Client: Which surface of the target, an acylphosphatase from Chlorobium sp., does this nanobody cover? These are the starting sequences.

Target: MTKRVRLHVSGLVQGVGFRKLIERVACGHSLDGWVRNQPDGRVEIEAQVPAKDVEELLKKAGCGSSMSQVTEIKITDLLPDEKQKGLTIRF

Binder: QVQLVESGGGLVQAGGSLRLSCAASGSISNIIEMGWYRQAPGKERELVAAIYSDGSTDYADSVKGRFTISRDNAKNTVYLQMNSLKPEDTAVYYCNFKQFDRSGGTLRVYNYWGKGTPVTVSS

Computed backbone of the complex, before any changes:
Amino acid sequence: MTKRVRLHVSGLVQGVGFRKLIERVACGHSLDGWVRNQPDGRVEIEAQVPAKDVEELLKKAGCGSSMSQVTEIKITDLLPDEKQKGLTIRF
Amino acid sequence: QVQLVESGGGLVQAGGSLRLSCAASGSISNIIEMGWYRQAPGKERELVAAIYSDGSTDYADSVKGRFTISRDNAKNTVYLQMNSLKPEDTAVYYCNFKQFDRSGGTLRVYNYWGKGTPVTVSS
């Protein structure tokens, strides 16, 4: 079962390798979607993954990269989108 | 209020060993990661080792094969066994716990830091 989620990641998360961390997770977990910095300092992730992998994504994102300090992730469920393929970094 | 207390630092000659301990005071649950960082004078703090709730570990390249991280979940305590110490391992060592708290559509992440324990490795 495929799940699609929107994540808003708060903390010291921009300019610290966080989007690269998400890209590496995507390579290991059949993750489709995108990741981008927001003007308010958060990182926004849209991810479509097998349902069993959602918690692993949240764990990796919550732990963050070595230079980051995540404080909060807001999770929103979305309807699956069969047209989304692979993960991209957006600006 | 959770406080982390490091112990086991000190002065040791090169080639020697030390075992660092870090215990949480108070009740703490849902610890997803325990780790050790170090900071030498004039340098940025760096990750040394981490252990995750699933038992997996991660080490800095400079310490692989010499340092071992472990934990005692019953005591909320993390350990760092440091063998074959070198003068370049001289630093203040800090422990860090990451706690997840998930409520509805929000995951909150709390970081706890110890005050640090100095380690000096003489040649």
């Amino acid at each position: 079962m495929t799940k699609r989620v929107r994540l808003h990641v708060s903390g010291l998360v921009q300019g610290v390798g966080f989007r690269k961390l998400i890209e590496r997770v995507a390579c290991g977990h059949s993750l489709d979607g995108w990741v981008r910095n927001q003007p308010d300092g958060r990182v926004e992730i849209e991810a479509q993954v097998p349902a069993k992998d959602v918690e692993e994504l949240l764990k990796k994102a919550g732990c963050g990269s070595s230079m980051s300090q995540v404080t909060e992730i807001k999770i929103t469920d979305l309807l699956p989108d069969e047209k989304q393929k692979g993960l991209t970094i957006r600006f | 209020q959770v406080q982390l207390v490091e112990s086991g630092g000190g002065l040791v000659q090169a080639g020697g060993s030390l075992r660092l301990s870090c215990a949480a005071s108070g009740s703490i649950s849902n610890i997803i990661e325990m780790g050790w960082y170090r900071q030498a004078p004039g340098k940025e703090r760096e990750l040394v080792a981490a252990i995750y709730s699933d038992g997996s570990t991660d080490y800095a390249d400079s310490v692989k094969g010499r340092f071992t991280i472990s934990r005692d979940n019953a005591k909320n305590t993390v350990y760092l066994q440091m063998n074959s110490l070198k003068p370049e391992d001289t630093a203040v060592y800090y422990c860090n716990f990451k706690q997840f708290d998930r409520s509805g559509g929000t995951l909150r992440v709390y970081n706890y830091w110890g005050k640090g324990t100095p380690v000096t490795v003489s040649s």

Consultant: It covers a helix, including E55, K59 and C63, and a neighbouring strand from V70 to I75. Numbering runs sequentially along each chain, without an antibody scheme. All structures and outcomes here are computed, so real binding may differ.

Client: The binder's Y52, in CDR2, rests against the target's C63. Does binding get worse or better with Y52R?

Consultant: Better, most likely, and this mutant becomes the current lead. Arginine only grazes C63, while the binder's F100 gains contact with it. The smaller flexible tip may let neighbours settle differently, though the contacts leave the cause uncertain.

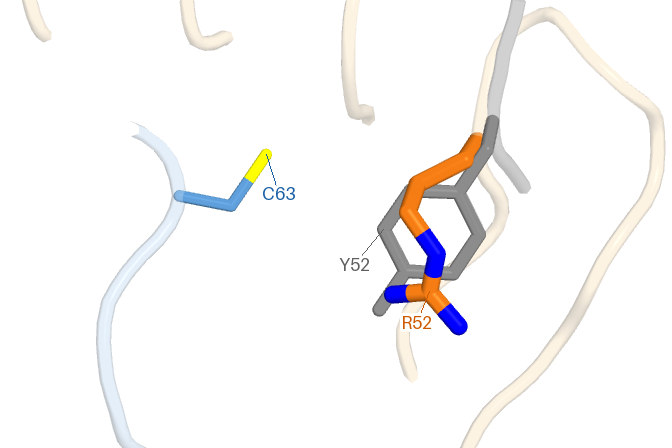
Y52R beside the target's C63, with the old side chain gray, the new one orange and target residues blue. In every panel, a dashed line is a polar contact in that particular model; the text follows the consensus of the predictions, so the two can differ.

Client: In CDR3, R102 forms a salt bridge with the target's E55, G105 makes a backbone hydrogen bond to I75, and L107 both touches I73 and bonds to its backbone. What is your verdict on R102Y+G105Y+L107S?

Consultant: Very unfavourable; predicted binding falls sharply, with no reliable placement on the target. Losing both a charge pair and a hydrophobic side chain could explain it, but the mutations cannot be separated.

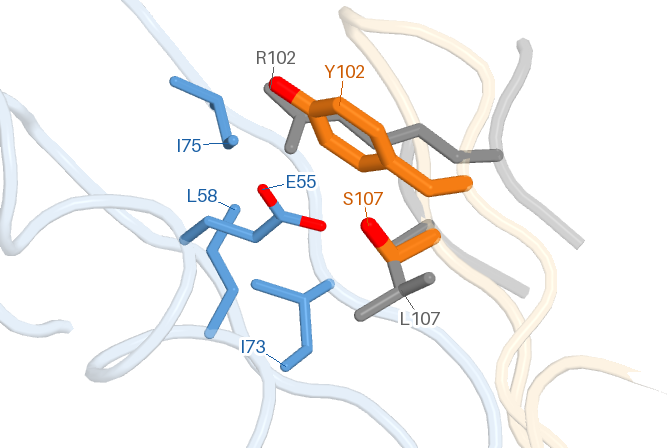
L107S and R102Y with the target's E55, L58, I73 and I75.

Client: E33, in CDR1, lies against the target's C63. Does E33I weaken or strengthen the grip?

Consultant: It is predicted to weaken it. Isoleucine still touches C63, so the contacts do not explain the loss.

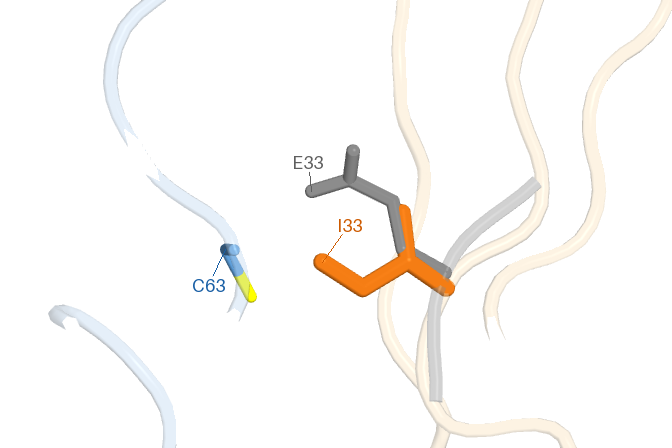
E33I beside the target's C63.

Client: N111, in CDR3, touches the target's loop residue Q69. Explain what N111T does.

Consultant: It leaves expected binding about unchanged, so the current lead stays. Threonine just brushes Q69 and V70, suggesting this spot tolerates another small polar residue.

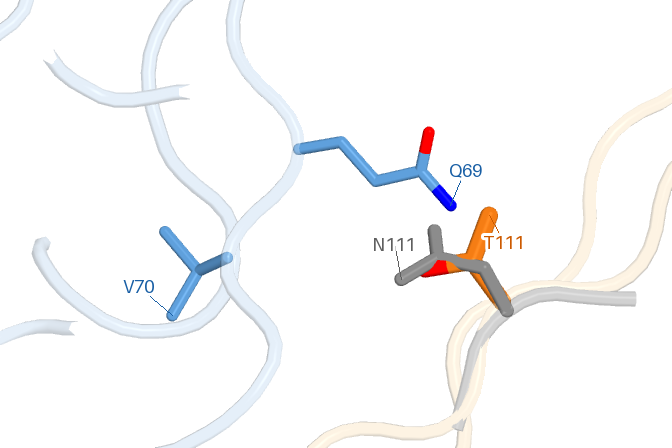
N111T near the target's Q69 and V70.

Client: Is K98S+F100Y+N111G favourable? In CDR3, K98 meets the target's C63, F100 covers K59, G62 and C63, and N111 meets Q69.

Consultant: No, it is predicted to be strongly unfavourable, and the docking becomes uncertain. Shortening two side chains may strip away contact, while the added hydroxyl may fit poorly against the helix.

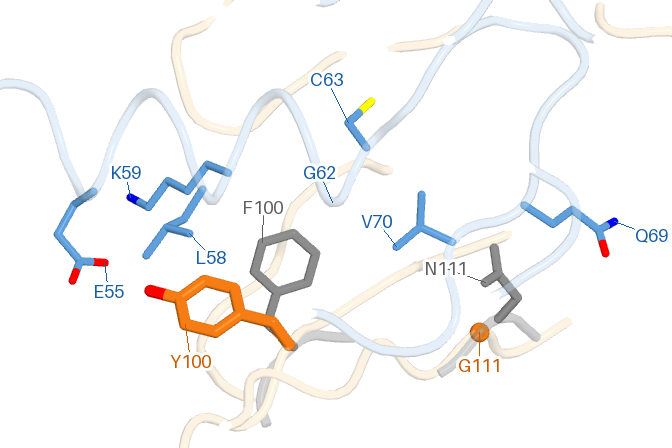
F100Y and N111G with the target's E55, L58, K59, G62, C63, Q69 and V70.

Client: L107 has side-chain and backbone contact with the target's I73. Would L107P alone make the binder worse or better?

Consultant: Far worse in the prediction, with no dependable binding mode. Proline lacks an amide hydrogen and constrains the backbone, so it probably disrupts pairing with the target's strand as well as removing leucine's hydrophobic reach.

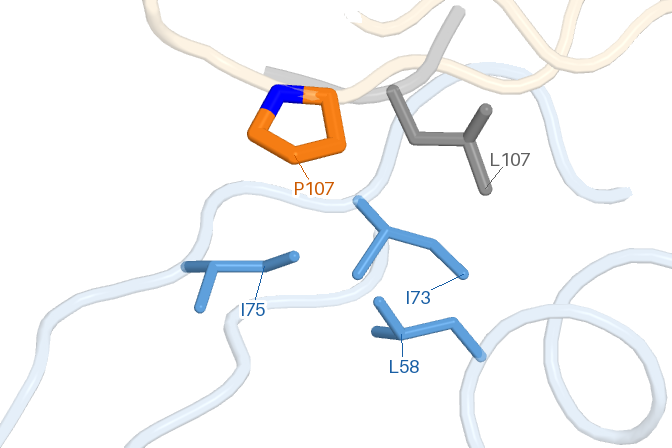
L107P with the target's L58, I73 and I75.

Client: D54, in CDR2, sits near the target's similarly charged E56. G105 bonds to I75, and CDR3's V109 touches G62, V70 and T71, pairing with T71's backbone. Is binding worse or better with D54E+G105E+V109L?

Consultant: Much worse, most likely; no convincing complex emerges. Leucine may crowd the space valine fills, and the mutant adds negative charge against an acidic surface, but neither cause is isolated.

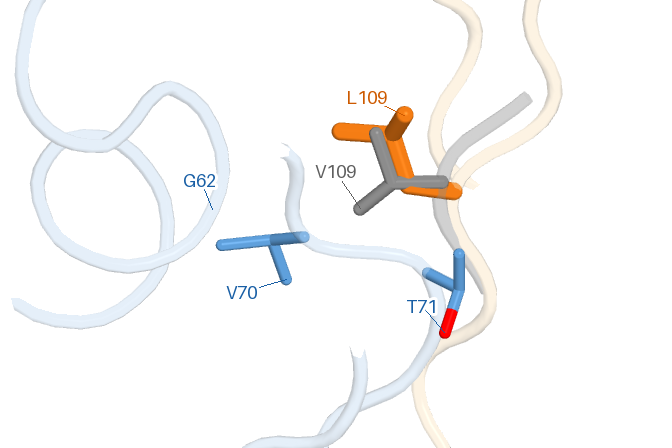
V109L with the target's G62, V70 and T71.

Client: T106, in CDR3, leans on the target's E72. What verdict does T106N get?

Consultant: Neutral; predicted binding is flat, and the current lead stays. Asparagine touches K74 and bonds to the backbone of I75, while the binder's G105 loses its bond there. One bond seems to replace another.

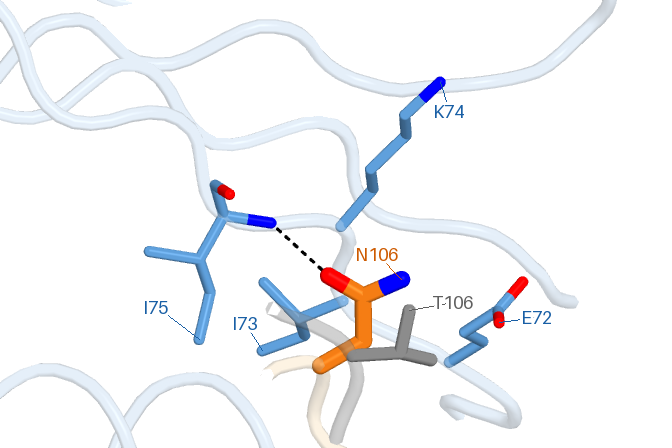
T106N along the target's E72, I73, K74 and I75.

Client: F100 covers the target's K59, G62 and C63, G104 in CDR3 has no lasting contact, and T106 touches E72. Does F100T+G104Y+T106S weaken or strengthen the grip?

Consultant: It is expected to strengthen it, and this becomes the current lead. Neither T100 nor Y104 holds a target contact, and S106 only skims E72, I73 and I75. Elsewhere, the binder's I32 gains contact with G62, L107 with L58, and R108 lies closer against E72. The loop may seat better, though no single mutation can take the credit.

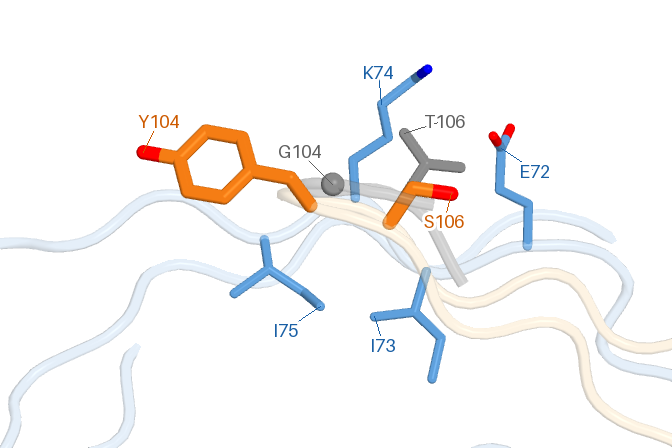
T106S and G104Y with the target's E72, I73, K74 and I75.

Client: R52 now rests on the target's C63, G105 bonds to I75, and S106 skims the strand around E72. Explain what R52F+G105E+S106D does.

Consultant: It impairs predicted binding. F52 retains contact with C63 and E105 keeps the backbone bond, but D106 puts a negative charge against the target's E72. Repulsion is plausible, although the other mutations may contribute.

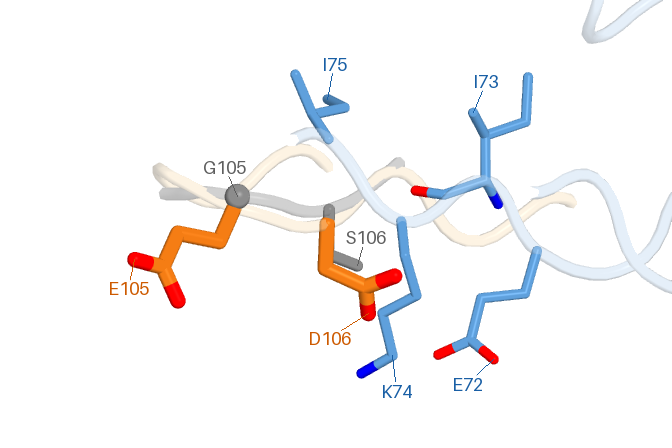
S106D and G105E with the target's E72, I73, K74 and I75.

Client: K98 touches the target's C63, L107 touches L58 and pairs with I73, and R108 in CDR3 forms a salt bridge with E72. Is K98R+L107P+R108Y favourable?

Consultant: No, the predicted loss is large, and the binder's position is unresolved. L107P is already very damaging alone and could suffice; tyrosine also cannot replace the charge pair with E72.

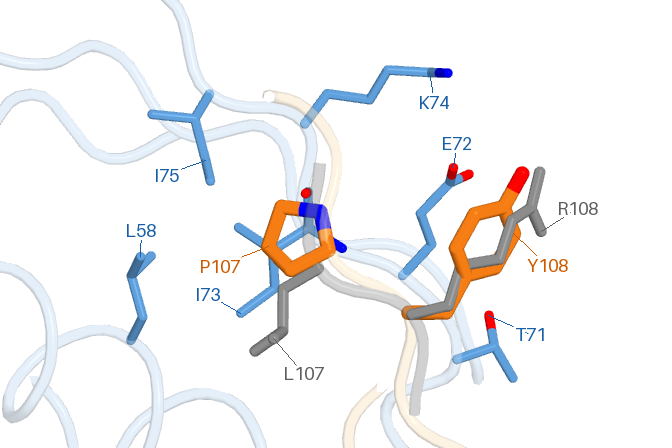
L107P and R108Y, overlaid on the earlier design's pose, with the target's L58 and T71 to I75.

Client: S53, in CDR2, grazes the target's K59, G105 bonds to I75, and S106 lightly meets the strand. Would S53L+G105P+S106P be worse or better?

Consultant: Far worse, by prediction, without a trustworthy fit. Consecutive prolines probably distort the backbone that pairs with the strand. The part played by S53L is unknown.

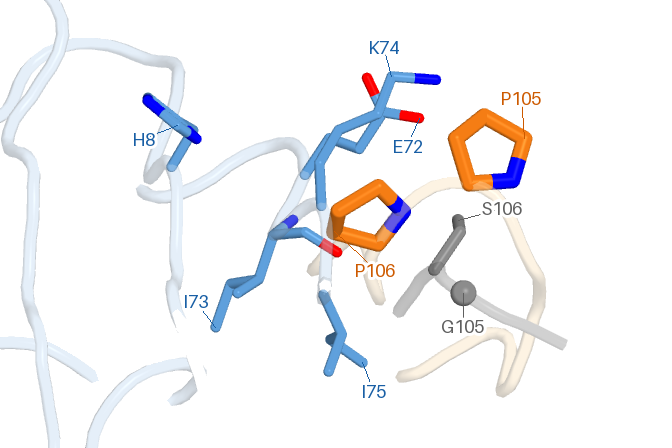
S106P and G105P, overlaid on the earlier design's pose, with the target's H8 and E72 to I75.

Client: K98, G105 and N111 meet the target's C63, I75 and Q69, respectively. Does binding get worse or better with K98W+G105I+N111D?

Consultant: Much worse, most likely, and no clear docking is found. Tryptophan may be too bulky beside the helix, or branched isoleucine may strain the loop.

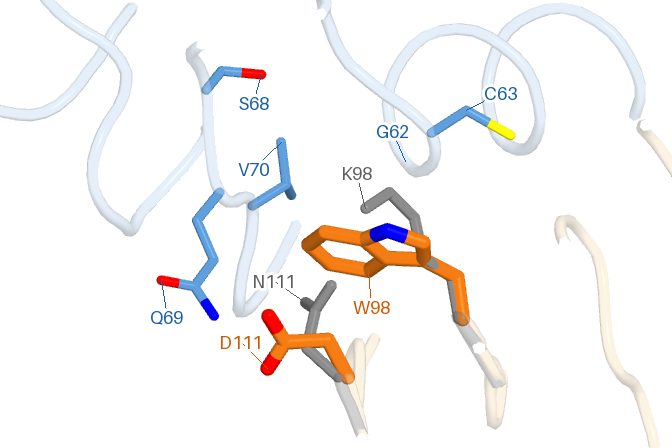
K98W and N111D, overlaid on the earlier design's pose, with the target's G62, C63, S68, Q69 and V70.

Client: I32, in CDR1, covers the target's G62 and C63, S106 skims the strand, and L107 lies against L58 and I73. What is your verdict on I32V+S106G+L107D?

Consultant: Strongly unfavourable; expected binding drops and the arrangement is uncertain. Placing aspartate among hydrophobic side chains is the likeliest cost, though valine also offers less surface and glycine may loosen the loop.

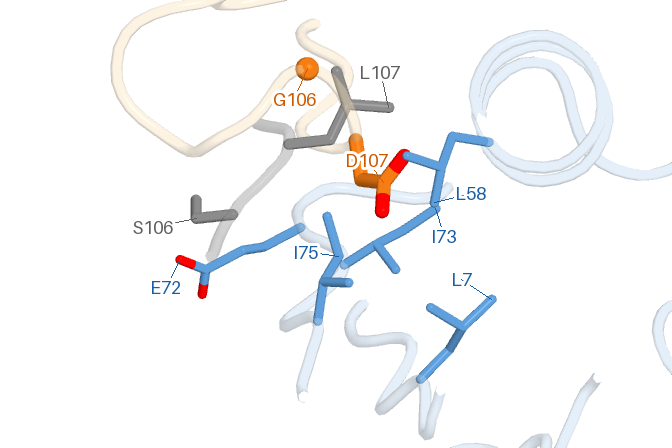
L107D and S106G, overlaid on the earlier design's pose, with the target's L7, L58, E72, I73 and I75.

Client: S53 grazes the target's K59, R102 pairs with E55, and L107 contacts L58 and I73. Does S53D+R102S+L107I weaken or strengthen the grip?

Consultant: It is predicted to weaken it greatly. D53 gains a salt bridge with K59 and S106 reaches K74, but S102 loses E55 and V109 leaves G62. I107 keeps the backbone bond and L58 contact, while its side chain shifts from I73 to I75. The new charge pair apparently cannot offset the lost one, the altered packing, or both.

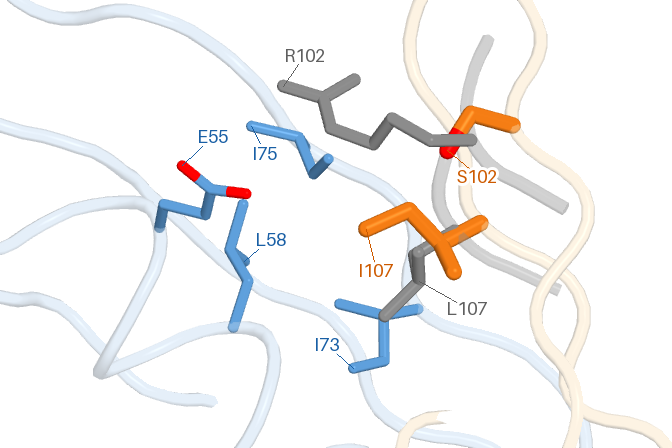
L107I and R102S with the target's E55, L58, I73 and I75.

Client: E33 touches the target's C63, G105 bonds to I75, and S106 skims E72, I73 and I75. Explain what E33M+G105N+S106R does.

Consultant: It enhances predicted binding and becomes the current lead. M33 and N105 preserve the earlier contacts, while R106 lies along E72 and forms a salt bridge, despite the nearby positive K74. The binder's R108 keeps its own bridge but loses some packing, and V109 leaves G62. The added charge pair plausibly helps, though it is not isolated.

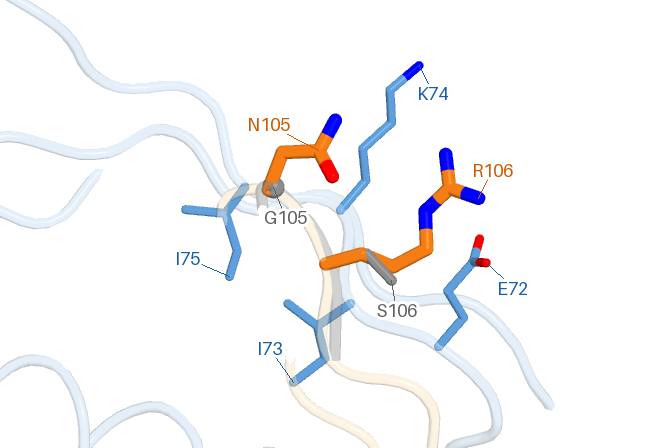
S106R and G105N with the target's E72, I73, K74 and I75.

Client: Which design is best overall?

Consultant: That last mutant, which carries E33M+Y52R+F100T+G104Y+G105N+T106R relative to the start. It is predicted to bind far better, with a confidently modelled interface.

Final design: QVQLVESGGGLVQAGGSLRLSCAASGSISNIIMMGWYRQAPGKERELVAAIRSDGSTDYADSVKGRFTISRDNAKNTVYLQMNSLKPEDTAVYYCNFKQTDRSYNRLRVYNYWGKGTPVTVSS

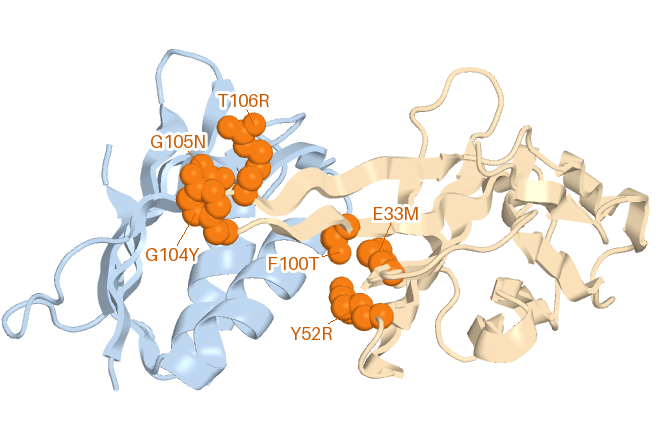
The final complex, with the target pale blue, the binder pale orange and side chains that differ from the start as orange spheres.

Client: What does this target want from a binder?

Consultant: The predictions favour a CDR3 that pairs with the target's strand, with binder positions 105, 107 and 109 bonding to the backbones of I75, I73 and T71. The best designs keep leucine at 107 against L58 and I73, and valine at 109 against V70. Arginines suit the acidic residues: 102 for E55, and 106 and 108 for E72.

Around the target's C63, the favoured binder residues are I32, M33, R52 and K98, with direct evidence only for arginine over tyrosine at 52. Position 111 accepts a small polar side chain, and 100 need not be aromatic.

The predictions argue against proline in the pairing segment, especially at 107, and against isoleucine at 33. Less certainly, since these come with other mutations, avoid polar residues at 107, negative charge facing E72, and removal of the arginine at 102.